# Side-chain replacements in a minibinder against a PTS sorbose subfamily IIB component

The target is a PTS system sorbose subfamily IIB component from Enterocloster, or possibly one domain of that protein.

Target sequence: MIVLIRVDERLIHGEIVYSWKNAVRYDSLVVVSDEVAGNEMRKTALRIGCPQDVKVAIRSVADAIKMLNDPRLSKYRTMVLCEETVTALKVYEGIAERPEFNVGYMKPREGRQELTKGVHVTREEAEAIRRVKDMGVKINLQRVPTAPAASYEKAVEKLKF

The binding site spans helices and nearby loops, and it faces an 80-residue helical minibinder.

Starting binder sequence: SKLIMKFFEKFEKHFYRGLRIIVEMFQEGEINKKQGRELLQYKLDDADYWLELHGENPEIRKRALELKEKTREVREKYFS

Backbone model:
Amino acid sequence: MIVLIRVDERLIHGEIVYSWKNAVRYDSLVVVSDEVAGNEMRKTALRIGCPQDVKVAIRSVADAIKMLNDPRLSKYRTMVLCEETVTALKVYEGIAERPEFNVGYMKPREGRQELTKGVHVTREEAEAIRRVKDMGVKINLQRVPTAPAASYEKAVEKLKF
Amino acid sequence: SKLIMKFFEKFEKHFYRGLRIIVEMFQEGEINKKQGRELLQYKLDDADYWLELHGENPEIRKRALELKEKTREVREKYFS
Repeated sequence: MIVLIRVDERLIHGEIVYSWKNAVRYDSLVVVSDEVAGNEMRKTALRIGCPQDVKVAIRSVADAIKMLNDPRLSKYRTMVLCEETVTALKVYEGIAERPEFNVGYMKPREGRQELTKGVHVTREEAEAIRRVKDMGVKINLQRVPTAPAASYEKAVEKLKF
Repeated sequence: SKLIMKFFEKFEKHFYRGLRIIVEMFQEGEINKKQGRELLQYKLDDADYWLELHGENPEIRKRALELKEKTREVREKYFS
């Protein structure tokens, strides 16, 4: 069962992984990134950063979709991690499940506007979130589970695209 | 809060294990010195994320800085 799909540009790091593990009780992580799947040192760093009692897989988008559709995964509580909202959209388009979509961390950079504290988006990145919402997915704007979630509807109204 | 400190303590234990794994990989020839320095840099970054999020907590700040210092010691000893 996929319990959460989260966007976090840092992917696996200690505080976020442990706090979300407590909140959604995942026992399996699937990191979805074409770039990371082709980078052995980045994969090694992510595996070392993963909690010992959690199974971790690091896959391209295509391979992740095949894995997430495998009935053998259904016995695990799986959290999916993506670096980008566009990647997360591709995952949703390839699976039948509609887990909550957490947009947790996207740093400021050129061409991005603040959607909420800790989340900055381009027009294209914001459009990916809207398309996931239009599939009937609940959007969660929350960096850590111990902090209040922002309203997606109110946050998106502030964007000037 | 006590919950954030509990998460930090789990992270801290896993962090030290990660340093041991990196040293073991080097000693068994799985990585070279440059690759070990790259992996240790990710450890430094991970501790820095804790400082960014919770550095106002004096206990977390102190212990996260200790993790960074230990990481630098490992880098100097095995990967310089």

On the target, one helical stretch presents E15, I16, Y18, S19 and N22, and another presents M41, R42, T44, A45, R47, I48 and G49. Target loops supply R10, H13, G14, C50, Q52 and R143. The binder meets this surface with its first and second helices.

All structures and binding effects here come from computation rather than experiment, so they may be mistaken. Each variant is built on the reference, meaning the best design so far, and is compared with it. Replacements are always in the binder.

## K10→E and L39→F

Is the variant with K10→E and L39→F predicted to bind worse than the reference?

Result: Yes, far worse. In the reference, K10 on helix 1 lies against target Y18, and L39 on helix 2 nestles among target M41, T44 and A45. The variant cannot be placed reliably on the target, so its contacts are unknown. A phenyl ring may crowd the leucine's space, or the charge reversal may be unfavorable, but the effects cannot be separated. Neither replacement is kept.

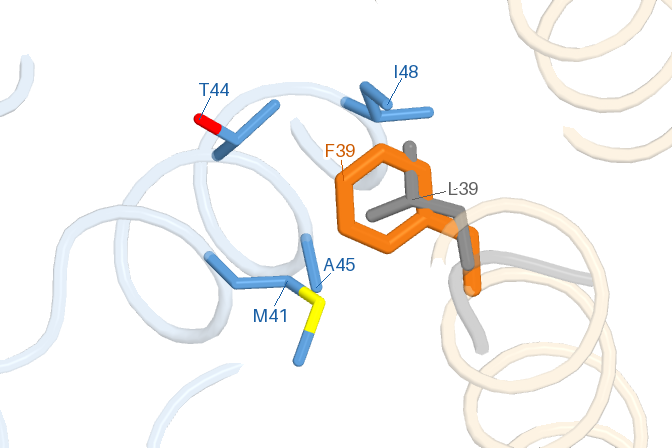
L39→F beside target M41, T44, A45 and I48, with the old side chain in gray, the new one in orange and target residues in blue. In every panel, a dashed line is a polar contact in that particular model; the text follows the consensus of the predictions, so the two can differ.

## L39→R and Y49→F

Are L39→R and Y49→F together expected to enhance binding?

Result: No, predicted binding falls sharply, and the starting design remains the reference. Again, no trustworthy bound arrangement emerges. Arginine would bring a charge to the largely nonpolar patch of target M41, T44 and A45, while phenylalanine removes the hydroxyl from a ring resting on target R10 and H13. This variant and the previous one both lose L39, which suggests that the leucine matters without proving it.

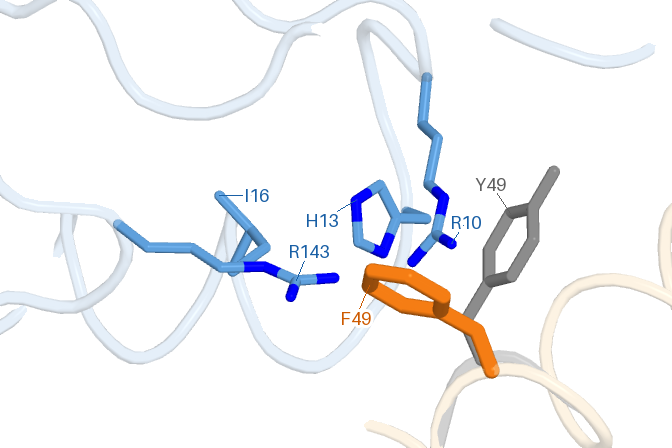
Y49→F near target R10, H13, I16 and R143, with the variant superimposed on the earlier design's pose.

## Y49→D

Is the Y49→D variant likely to gain or lose affinity for the target?

Result: It is likely to gain affinity. The tyrosine on helix 2 simply leans on target R10 and H13. Aspartate stays against R10, forms a salt bridge with it and hydrogen-bonds to H13. A small, negatively charged side chain appears to complement this polar, positive loop better than a ring does. The variant becomes the reference.

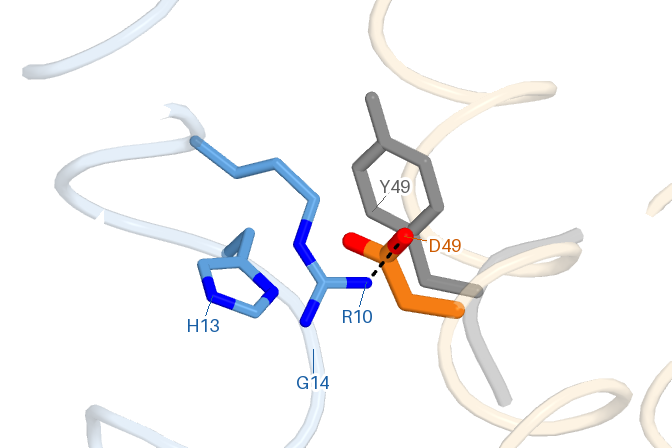
Y49→D with target R10, H13 and G14.

## F7→M and E38→Q

Up, down or flat: where does predicted binding go after F7→M and E38→Q?

Result: Down. F7 on helix 1 covers target Y18, S19 and N22, whereas methionine no longer reaches N22. On helix 2, E38 rests against target M41, which glutamine only grazes. Farther away, binder D49 loses its packing against target R10, and binder E52 loses its salt bridge to that arginine. Either replacement could be responsible, and both are dropped.

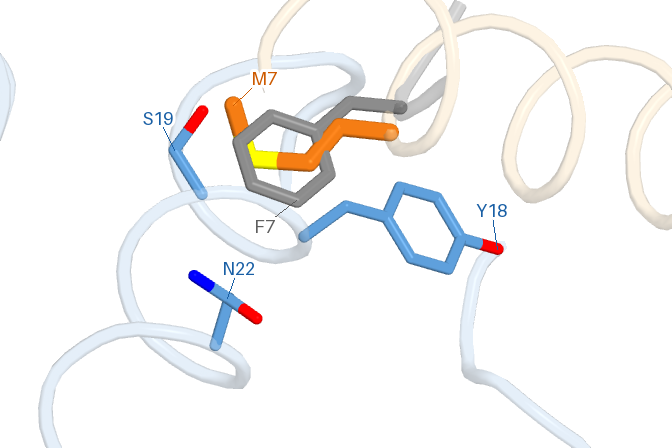
F7→M with target Y18, S19 and N22.

## F11→Q

Suppose F11→Q is introduced. Is binding predicted to drop?

Result: Yes, it is predicted to drop steeply. Glutamine on helix 1 still meets target G14 and Y18, as phenylalanine does, but the neighboring helix suffers. Binder D46 loses its contact with target H13 and its hydrogen bond to the target G14 backbone, and binder D49 loses its hydrogen bond to H13. The ring may help seat the binder against this loop. F11 stays.

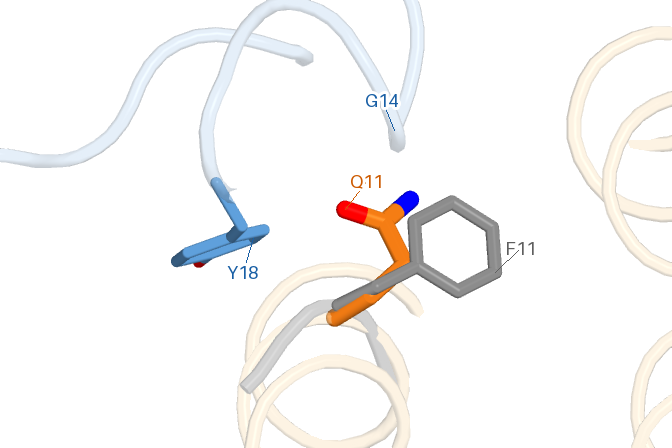
F11→Q with target G14 and Y18.

## F11→M and R17→K

True or false: F11→M with R17→K strengthens predicted binding?

Result: False; modelled binding gets weaker. Methionine keeps the contact with target Y18 but gives up target G14. Also on helix 1, R17 lies against target Q52 and hydrogen-bonds to it, while lysine hardly reaches it. Binder L53 picks up target V144, and binder E52 loses its salt bridge to target R10. Losing either the flat ring or arginine's broad hydrogen-bonding group could account for the decline. The reference is unchanged.

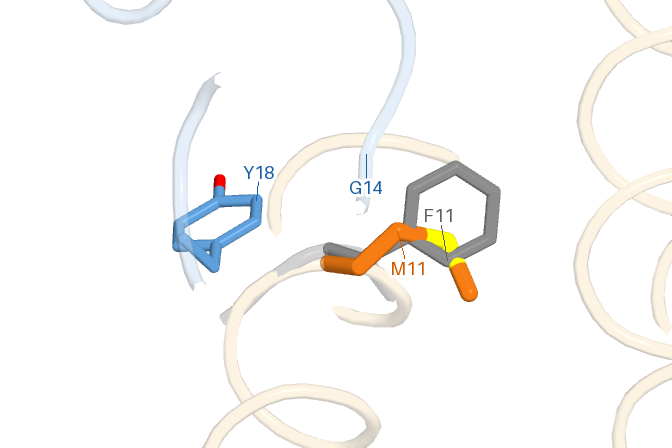
F11→M with target G14 and Y18.

## L3→Y and Y42→S

Is the variant with L3→Y and Y42→S expected to be a poorer binder than the reference?

Result: Yes, it is predicted to be much poorer. L3 on helix 1 only skims target N22 and T146, and tyrosine there finds no lasting contact. On helix 2, Y42 lies across target R42 and A45, whereas serine just brushes A45. Binder D46 also slips off target H13. Removing the large ring at position 42 is a plausible cause, though this pair does not isolate it. Neither replacement is carried forward.

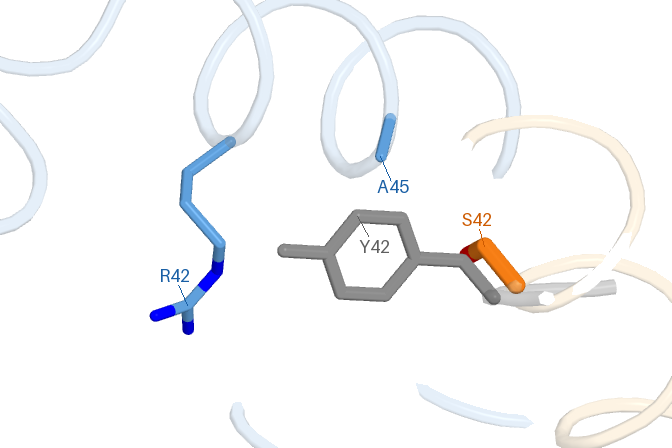
Binder Y42→S with target R42 and A45.

## H14→N

Does H14→N enhance predicted binding to the target?

Result: Yes, computed binding improves. In the current reference, H14 on helix 1 sits against target P51. Asparagine instead hydrogen-bonds to the backbone of target I48, a bond that histidine also makes in the starting design. The compact amide may be better suited to reaching exposed backbone near the end of this target helix. N14 joins D49 in the reference.

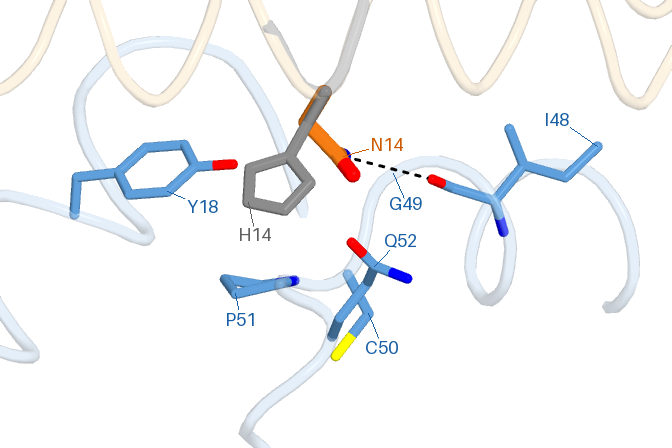
H14→N with target Y18, I48, G49, C50, P51 and Q52.

## F7→L

Should the F7→L variant be expected to gain or lose affinity?

Result: Likely neither; predicted affinity holds about steady. Leucine touches target Y18, S19 and N22 just as phenylalanine does, suggesting that this spot on helix 1 does not require a ring. Binder N14 gains hydrogen bonds to target Y18 and the target C50 backbone, and binder D46 settles against target G14, yet these additions bring no clear benefit. The reference keeps F7.

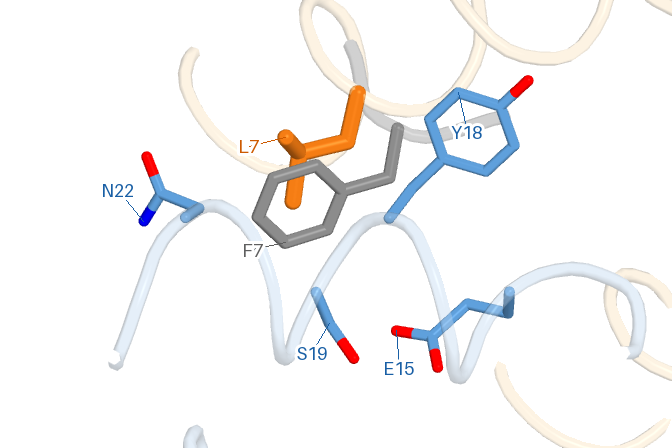
F7→L with target E15, Y18, S19 and N22.

## F11→I

After F11→I, is modelled binding up, down or flat?

Result: Down. Isoleucine retains the contacts with target G14 and Y18, but its neighbors rearrange. Binder N14 shifts its hydrogen bond from the backbone of target I48 to that of G49 and meets target Y18. Binder R17 gains a bond to the I48 backbone, and binder H54 loses its packing on target E15. A branched side chain probably cannot reproduce the ring's flat shape, despite being hydrophobic. The replacement is set aside.

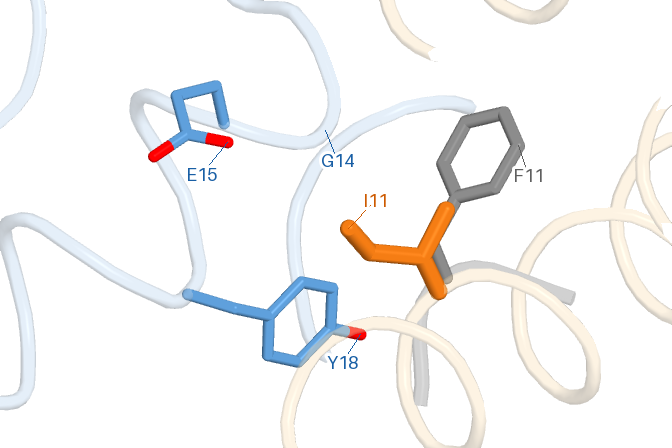
F11→I with target G14, E15 and Y18.

## K43→Q and E66→K

If K43→Q and E66→K are introduced, is binding predicted to fall?

Result: No, it is predicted to rise. Position 43 on helix 2 only brushes target I48, as either lysine or glutamine, and position 66 on helix 3 has no persistent target contact in either form. Elsewhere, binder R17 gains a hydrogen bond to the target I48 backbone. The replaced residues' own contacts do not explain the improvement, and neither can take the credit alone. Both enter the reference.

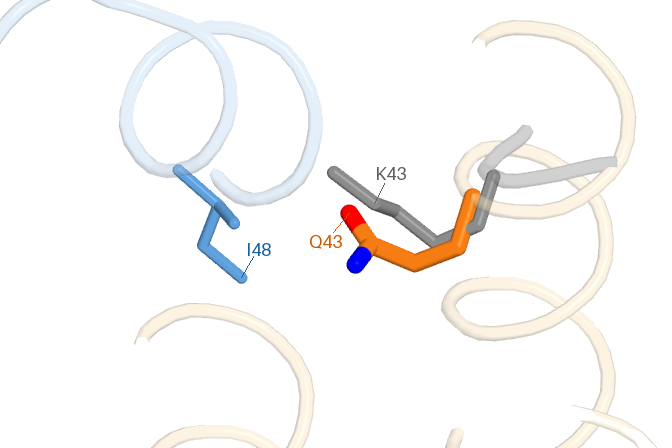
K43→Q with target I48.

## G18→N

True or false: G18→N is predicted to strengthen binding?

Result: False; predicted binding gets far weaker. Glycine on helix 1 makes only glancing contact with target I48. Asparagine presses against I48 and hydrogen-bonds to its backbone, but binder N14 and R17 lose their own bonds to that backbone, and binder I21 loses its hold on I48. The added side chain seems to displace its neighbors, so glycine's value may be the room it leaves. G18 is retained.

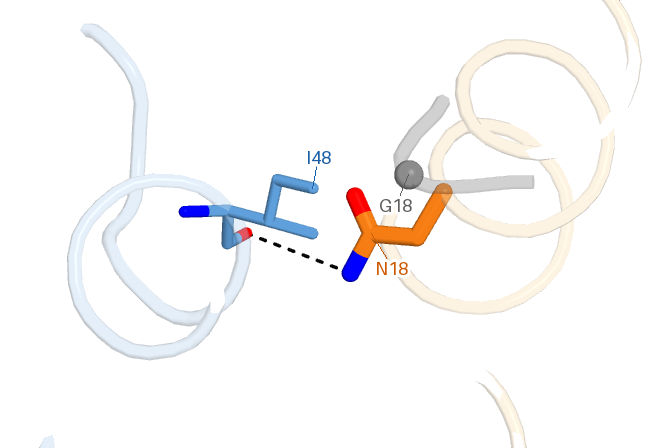
Binder G18→N with target I48.

## F11→L

Is the F11→L variant modelled as worse at binding than the reference?

Result: Yes, by a wide margin. In this reference F11 rests on target Y18, and leucine touches both Y18 and G14. New bonds link the binder K10 backbone to target Y18, binder R17 to the target C50 backbone, and binder D49 to target R143. Meanwhile, binder R17, D49 and W50 lose their packing against target Q52, H13 and E15, respectively. The new polar contacts apparently cannot make up for a poorer fit, and F11 remains.

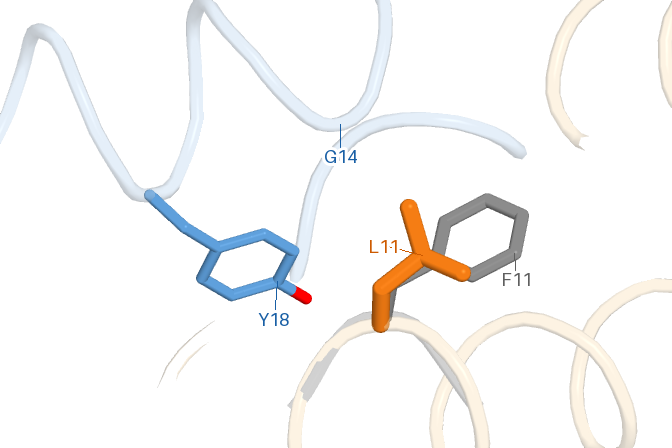
F11→L with target G14 and Y18.

## F7→Y

Is F7→Y expected to enhance binding to the target?

Result: No, predicted binding is essentially unaltered. Tyrosine preserves the ring's contacts with target Y18, S19 and N22 and adds a hydrogen bond to N22. Such a bond may earn little because both partners could otherwise bond with water. The replacement is not adopted.

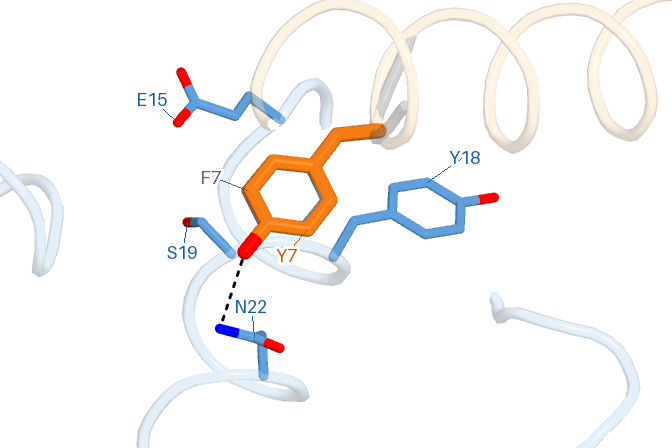
F7→Y with target E15, Y18, S19 and N22.

## F7→L with Q43 and K66 in place

Is F7→L likely to gain or lose affinity now that the reference carries Q43 and K66?

Result: Likely neither; affinity is again expected to hold. Leucine takes over phenylalanine's contacts with target Y18, S19 and N22. Binder D46 and D49 gain contact with target G14, and binder L53 with target E15, without an evident advantage. Tolerance of leucine at position 7 therefore extends to both backgrounds. The reference stays as it is.

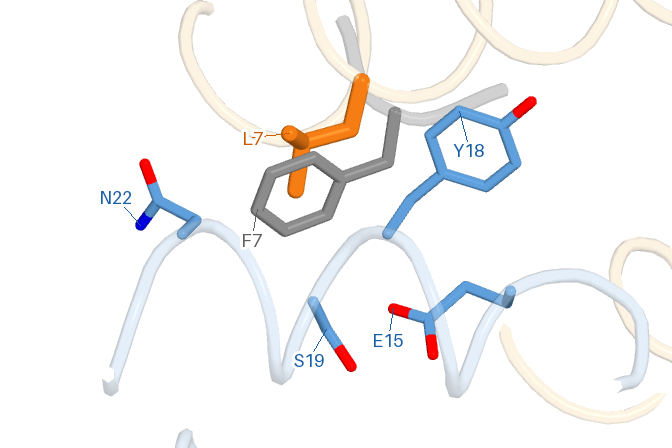
F7→L beside target E15, Y18, S19 and N22.

## F11→Q with N14, Q43 and K66 in place

Up, down or flat: what is the prediction for binding after F11→Q in this reference?

Result: Down. Glutamine touches target G14 and Y18, where phenylalanine touches only Y18, so the contacts alone do not explain the decline. The penalty is smaller than in the earlier background, and the hydrogen bonds to the target loop are not lost this time. The ring probably offers a better surface to target Y18 than a flexible, polar side chain does. F11 is kept.

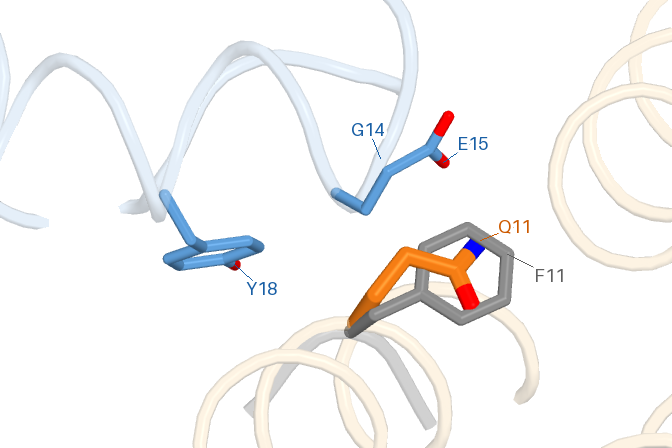
F11→Q with target G14, E15 and Y18.

## I21→V

Assume I21→V is introduced. Is binding predicted to drop?

Result: No, it is predicted to stay about level. Isoleucine and valine on helix 1 both lie against target I48. Valine is a carbon shorter but similarly branched and nonpolar, which seems sufficient for this hydrophobic contact. The reference retains I21.

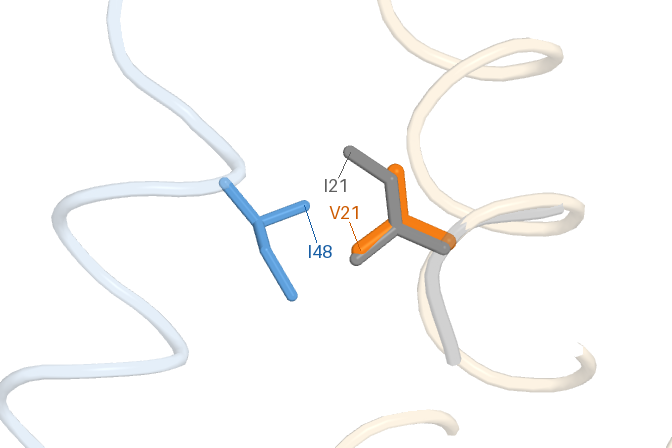
I21→V with target I48.

## Y42→L

True or false: Y42→L strengthens computed binding?

Result: False; computed binding weakens. Tyrosine on helix 2 spans target R42 and A45, while leucine makes only faint contact with A45. Binder E38 also comes away from target M41. This single replacement, consistent with the earlier serine variant, suggests that the position depends on the ring's reach and breadth. Y42 stays.

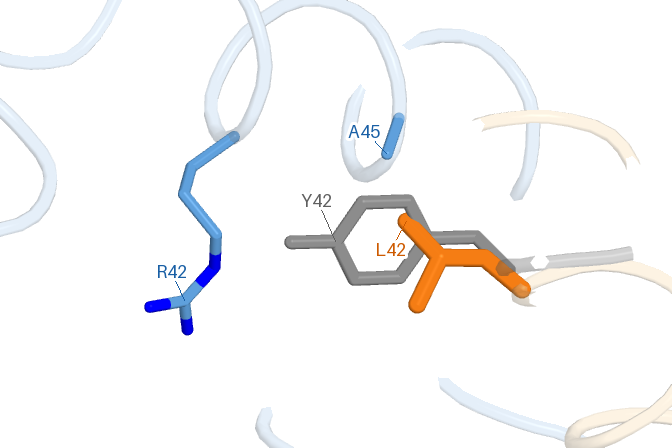
Binder Y42→L with target R42 and A45.

## The final design: H14→N, K43→Q, Y49→D and E66→K

The best design overall carries these four replacements and is predicted to bind far better than the starting design, with a confidently modelled interface.

Final binder sequence: SKLIMKFFEKFEKNFYRGLRIIVEMFQEGEINKKQGRELLQYQLDDADDWLELHGENPEIRKRALKLKEKTREVREKYFS

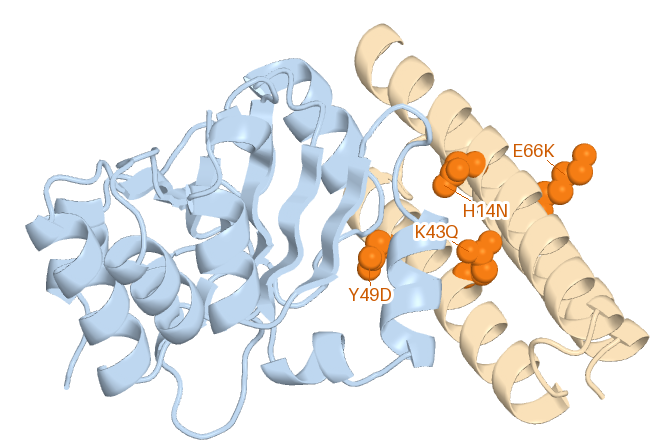
The whole final complex, with the target in pale blue, the binder in pale orange and the side chains that differ from the start as orange spheres.

## What does this target want from a binder?

On helix 2, the predictions favor acidic side chains facing the target's polar loops. Binder D49 pairs with target R10 and H13 and outperforms tyrosine. Nearby, binder E52 forms salt bridges with target R10 and R143, D46 bonds to the target G14 backbone, and W50 and H54 meet target E15, although none of these is varied. The predictions also favor a broad ring at binder position 42, over target R42 and A45. Leucine looks safest at position 39, against target M41, T44 and A45, but that evidence comes only from paired replacements.

On helix 1, they favor phenylalanine at position 11 against target Y18. Around target I48, they favor hydrogen-bond donors for its backbone, as in binder N14 and R17, room left by glycine at 18, and isoleucine or valine at 21. Position 7 is more forgiving, accepting phenylalanine, leucine or tyrosine. Elsewhere, binder Q43 and K66 are favored as a pair, for unclear reasons.

The predictions argue against trading the rings at binder positions 11 and 42 for aliphatic or small polar side chains, and against crowding position 18. They give little reason to pursue an extra hydrogen bond for its own sake, especially when it costs the neighboring residues their fit.